# A nanobody against a Sel1 repeat protein

Target, a Sel1 repeat-containing protein from *Candidatus* Amoebophilus asiaticus, possibly just one domain: MYQYGESVDKDYVKVVGWYQKAAAQGLARAQHNLGILYANGRGINKDEEQAVAWHQKAAEQGNMYAQNNLGDMYHKGWGVEKNDIKALKWYERAASQGDAEVQYNLERMYYNGWG

Starting binder, a nanobody numbered sequentially along its chain: EVQLVESGGGLVQAGESLRLSCAASGSTDDILLMGWYRQPPGKQREGVAAIFSSGRIIYAESVKGRFAISKANAKNTVYLQMNSLRPEDTAVYYCKVVTEDKPYWGQGTQVTVSS

Modelled complex:
């Protein structure tokens, strides 16, 4: 069904348009979501450098999920040069917001020699 | 540059306690994390415990409830209280200090726990 595929494509492009407008207005959740869309290439061409840029903006505003994702990107070198010190700082900030799962993951990564 | 001085290792019997210390000196204003790694005989080095400059503490699962990390901020000294020691805790223990620029490692302190 080409109409299905066309409608799905238009929906993702429409979603990107909405997040771009809201992210430009400074909404941290929209900046985080736009970062995800760039990382996955949904409705927009995949661009890991843009994903980092938008996650950074959201993370600086305290968005915990963007802080965790930015940690992952620095740890793996996705869209930025690999930097485990910056990854550590962003993960710790995400953990400080009380998410026990992030705390547990940070502990497991430390045990396995990360850091 | 940061210099690390470790102390407190030794030979003990299973069930006994030891306290390790690590004093950091030099360029210590940008310390992010102080902690401990260990290398058991014939195995890879593994994380044990760390304390962030924020006060957040992390532990490896295997030492939770038995080991306690603490910091004397005025002396830039981190302590690892190791209670209820087991033969599998036998290892060379390394102090690790992470700054904004890079990690620093101590020379290592042998801990041997006999049954």

The site comprises the target's helical residues between I85 and Y111 and its loop from G113 to G115. The binder meets it with all three CDR loops and part of its framework. Every structure and binding effect here is computed; none comes from a measurement. Each step edits the incumbent, the best design so far.

## CDR3 and the edge of CDR2

Step 1. As long as E100G is included, the binder is predicted to underperform the incumbent. In CDR3, E100 forms a salt bridge with the target's K89. Glycine removes that charge and loosens the backbone, and no reliable binding pose emerges. E100 stays.

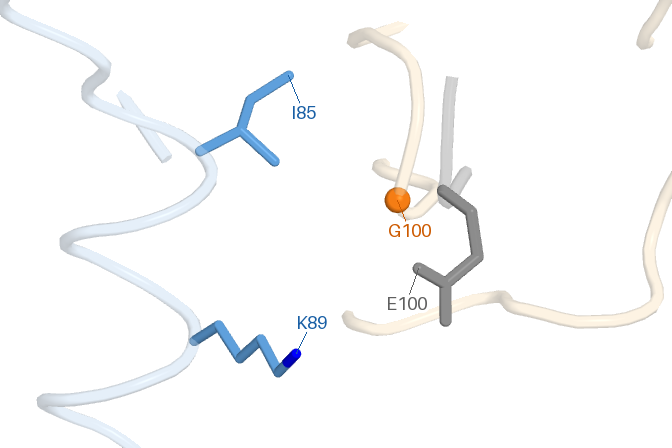
E100G near the target's I85 and K89, with the old side chain gray, the new one orange and target residues blue. Dashes in these pictures mark polar contacts in a single prediction; a bond that most other predictions lack is treated as absent in the text.

Step 2. Once I57P and D101E are introduced, the binder is expected to bind far more tightly, and both are carried forward. CDR2 position 57 keeps its backbone hydrogen bond to the target's Q103, CDR3 position 101 still only grazes I85, and the binder's A49 loses a backbone bond to Y110. These contacts do not explain the gain. Proline may stiffen CDR2 usefully, but neither edit is tested alone.

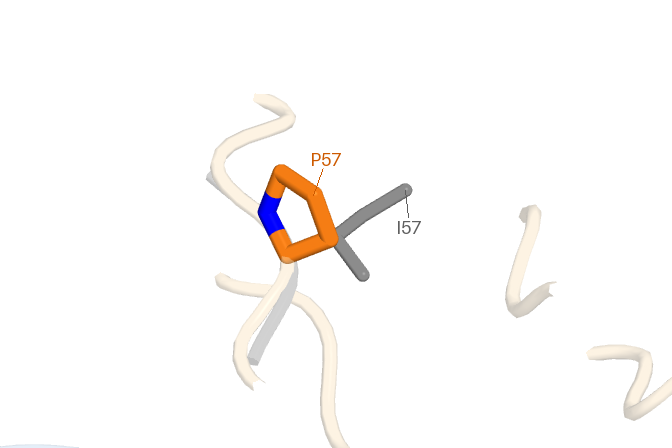
I57P, with no target residue close enough to be drawn.

Step 3. The binder bearing R56L engages the modelled target more tightly, and becomes the incumbent. In CDR2, arginine rests against the target's A95 and S96 and hydrogen-bonds to Q103; leucine retains only the A95 contact. Perhaps a shorter, uncharged side chain costs less to settle beside this helix.

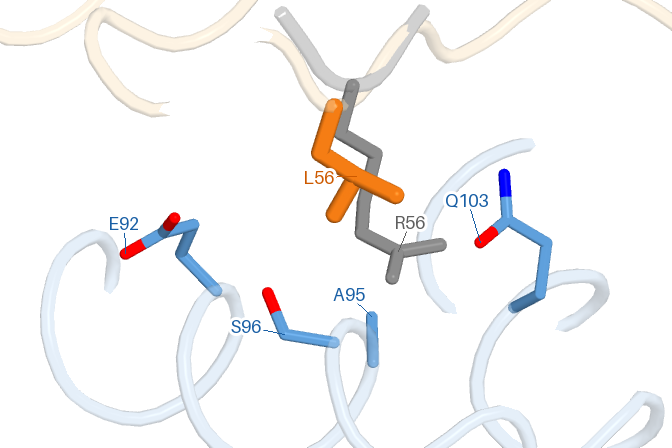
R56L beside the target's E92, A95, S96 and Q103.

## CDR2 and neighboring CDR1

Step 4. F52G with I58L on this target: probable large impairment, so neither is kept. The binder's F52 spans the target's L88, E92 and L106, whereas glycine scarcely reaches E92. Leucine at 58 holds L106 and E107 but lets go of Y110. The binder's S54 gains contacts, but its framework residues E46 and G47 lose their bonds to Y111. Either edit could be responsible.

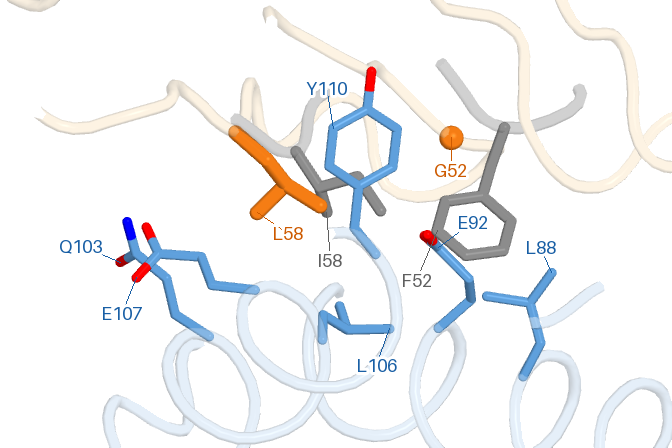
F52G and I58L among the target's L88, E92, Q103, L106, E107 and Y110.

Step 5. Checked in silico, F52L looks like a downgrade. Leucine still lies against the target's E92 but misses L88 and L106. New hydrogen bonds to E92 from the binder's S53 and S54 apparently cannot replace the ring's hydrophobic reach, so F52 remains.

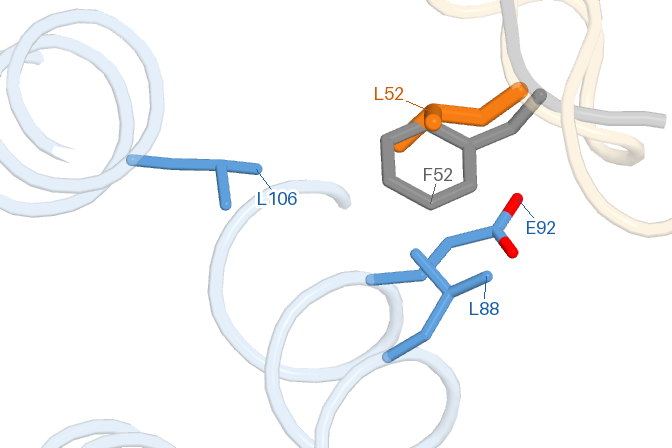
F52L facing the target's L88, E92 and L106.

Step 6. With S54Y included, the binder is predicted to fall far behind the incumbent. Serine's small hydroxyl hydrogen-bonds to the target's E92, while tyrosine merely leans on that residue. A carboxylate is probably better served by a polar partner than by a bulky ring. Serine is retained.

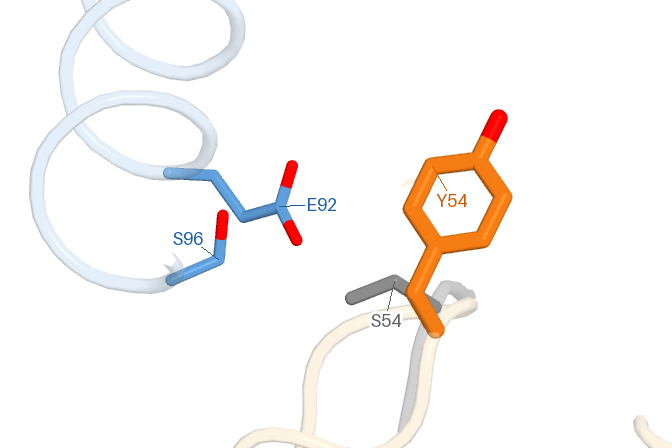
S54Y next to the target's E92 and S96.

Step 7. Once G35L and F52H are made, predicted binding is much weaker, and both are dropped. G35 in CDR1 lightly brushes the target's Y110, and F52 covers L88, E92 and L106. The pair adds bulk at one position and polarity at the other, but with no dependable pose their effects cannot be separated here.

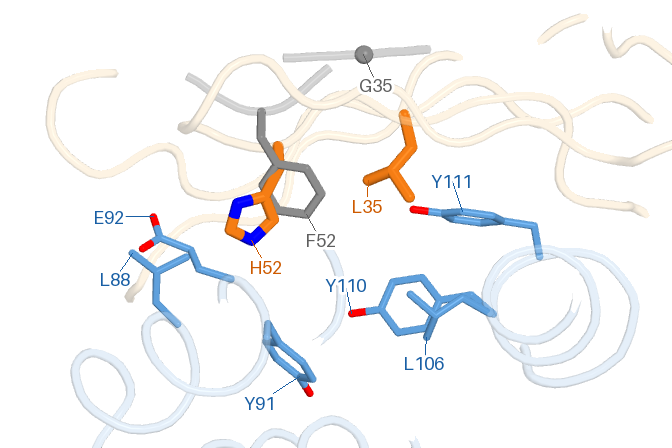
G35L and F52H with the target's L88, Y91, E92, L106, Y110 and Y111.

Step 8. The binder bearing G35L alone is computed to engage the target far less tightly than the incumbent. Again the pose is uncertain. Glycine likely leaves room for the target's Y110 that leucine would occupy, so it stays. This edit could account for the previous result, leaving histidine's own effect unknown.

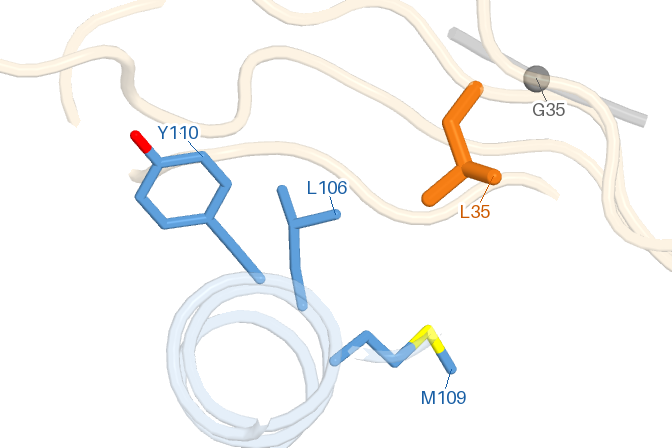
G35L near the target's L106, M109 and Y110.

## CDR2 and CDR3, from E92 to the target's loop

Step 9. Y59W with K96I on this target: probable wash, and the incumbent stands. CDR2 position 59 bonds to the target's E107 through its backbone, which tryptophan preserves. In CDR3, K96 touches G115 and hydrogen-bonds to its backbone; isoleucine gives that up and just skims Y110. Elsewhere the binder gains contacts with E92, Y110 and W114 and loses some with L88 and A95, changes that may cancel.

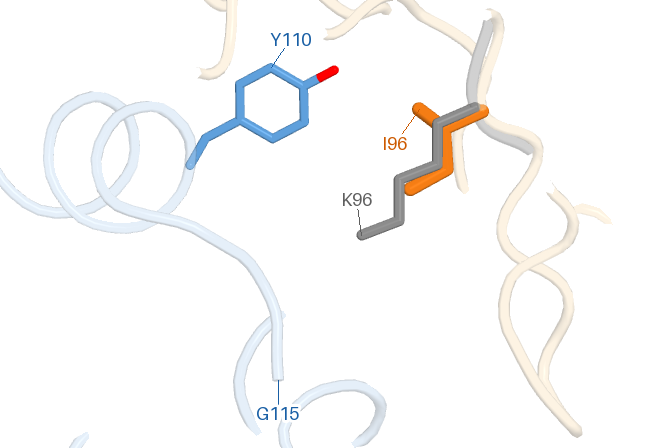
K96I beside the target's Y110 and G115.

Step 10. S54P, checked in silico, looks like a large downgrade and is discarded. Proline has no hydroxyl for the target's E92 and constrains the CDR2 backbone, and the model finds no convincing pose. Both replacements at 54 remove serine's hydrogen bond, which suggests that it matters.

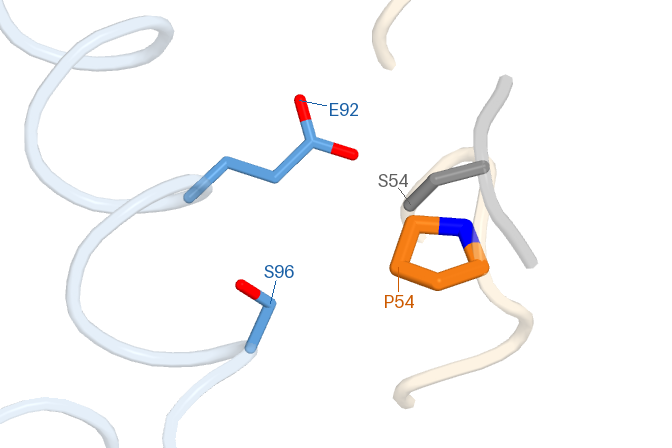
S54P near the target's E92 and S96.

Step 11. As long as V98T is included, the binder is predicted to outbind the incumbent, and the edit is adopted. Valine in CDR3 sits against the target's L88; threonine, similar in shape but carrying a hydroxyl, instead hydrogen-bonds to the backbone of G115. The binder's L33 also reaches G115, and its Y37 moves a hydrogen bond from the W114 backbone to that of Y110. The new polar link to the loop plausibly explains the gain.

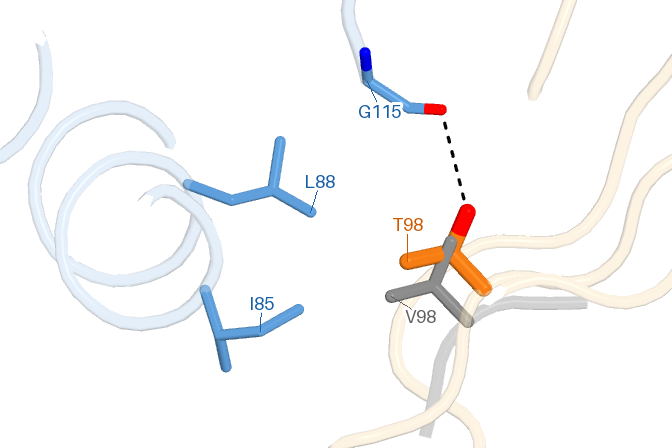
V98T with the target's I85, L88 and G115.

## The surface around Y110 and L88

Step 12. Once L32I and I58E are in place, the binder is expected to bind far more loosely, with no trustworthy pose. L32 in CDR1 contacts the target's I85 and K89, and I58 in CDR2 lies on E107 and Y110. Glutamate at 58 could repel E107, although the altered branching at 32 may also contribute. Neither edit is kept.

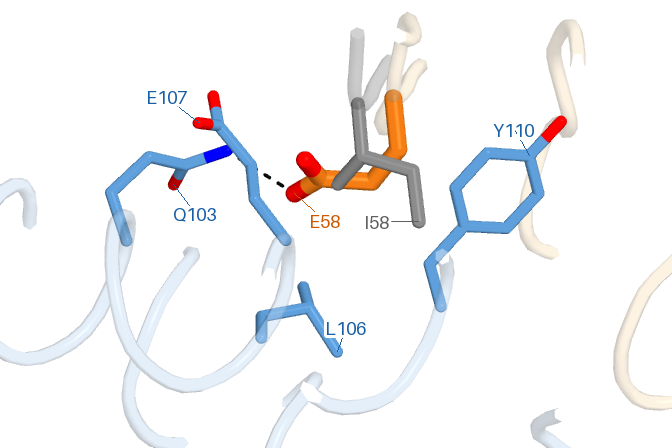
I58E among the target's Q103, L106, E107 and Y110.

Step 13. The binder bearing A50Y engages the target much less tightly in the prediction, and is set aside. Alanine's methyl group in CDR2 already meets the target's Y110, so a whole ring probably has nowhere to go. The pose is too uncertain to confirm a clash.

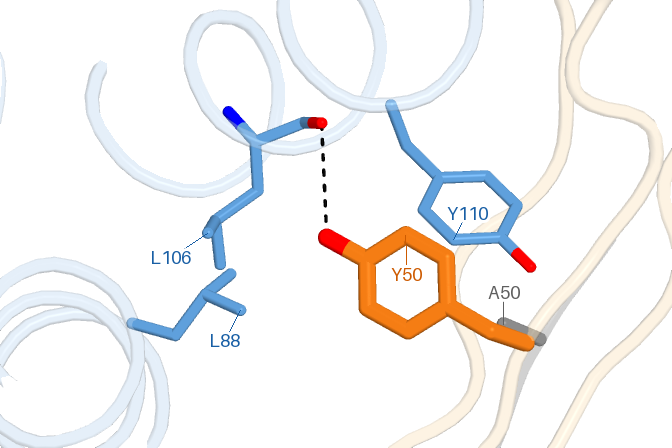
A50Y facing the target's L88, L106 and Y110.

Step 14. F52K on this target: probable large impairment. Lysine might pair with the target's E92, but it also brings charge to the hydrophobic L88 and L106 that phenylalanine covers. No credible pose results, and F52 stays, consistent with a need for broad nonpolar contact.

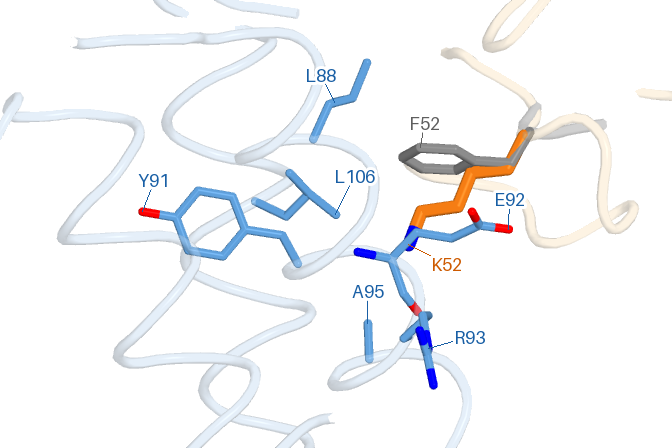
F52K, laid onto the earlier design's pose, with the target's L88, Y91, E92, R93, A95 and L106.

Step 15. Checked in silico, F52L with L56F looks like a large downgrade. Phenylalanine at 56 presses on the target's A95, S96 and Q103, which leucine by now only grazes. Position 52 again loses L88 and L106, however, and among other shifts the binder's P57 loses its bond to Q103. F52L is unfavorable alone, and the added ring does not rescue it. Both are dropped.

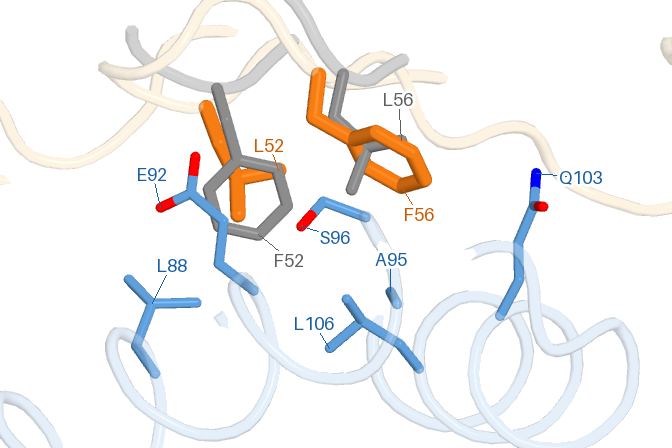
F52L and L56F along the target's L88, E92, A95, S96, Q103 and L106.

Step 16. With L33Y included, the binder is predicted to underperform the incumbent. In CDR1, tyrosine keeps leucine's contacts with the target's Y110 and G115, adds L88 and hydrogen-bonds to the G115 backbone. Meanwhile the binder's T98 loses its own bond to G115, F52 loses L88 and L32 loses I85. The larger side chain seems to gain at its neighbors' expense, so leucine remains.

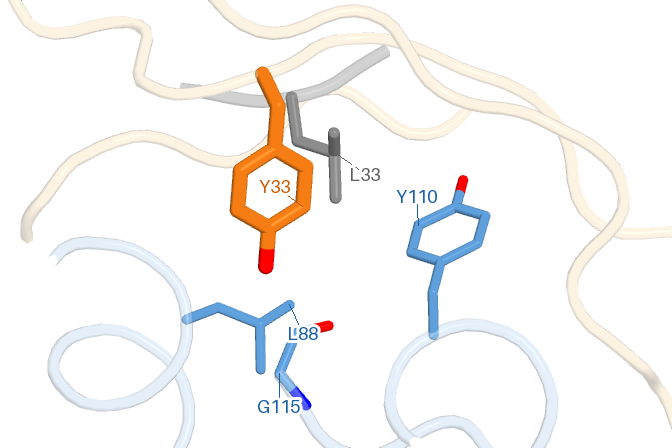
L33Y beside the target's L88, Y110 and G115.

## What this target wants

The best design carries R56L, I57P, V98T and D101E. Its modelled interface is confident, and it is predicted to bind far better than the starting nanobody.

Final binder: EVQLVESGGGLVQAGESLRLSCAASGSTDDILLMGWYRQPPGKQREGVAAIFSSGLPIYAESVKGRFAISKANAKNTVYLQMNSLRPEDTAVYYCKVTTEEKPYWGQGTQVTVSS

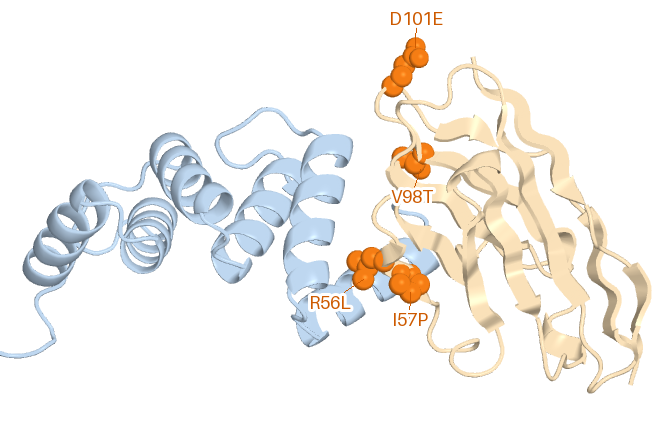
The final complex, with the target pale blue, the binder pale orange and side chains that differ from the start as orange spheres.

The predictions favor a close fit around the target's Y110, with the binder's G35 and A50 kept small and L33, Y37 and I58 lying against it. The binder's E46 and G47 hydrogen-bond to neighboring Y111, though neither is tested by an edit. The target's L88 and L106 appear to want the broad hydrophobic ring of F52.

Around that core, the models favor well-placed polar partners: serine at binder position 54 for the target's E92, glutamate at 100 for K89, and threonine at 98 for the G115 backbone. Leucine is preferred to arginine at 56, and P57 and E101 are supported only as a pair.

The predictions argue against added bulk at 33, 35, 50 or 54, proline at 54, glycine at 100, and leucine or lysine at 52. An acid at 58, beside the target's E107, is also suspect. Extra contacts offer little predicted benefit when they displace those of neighboring residues.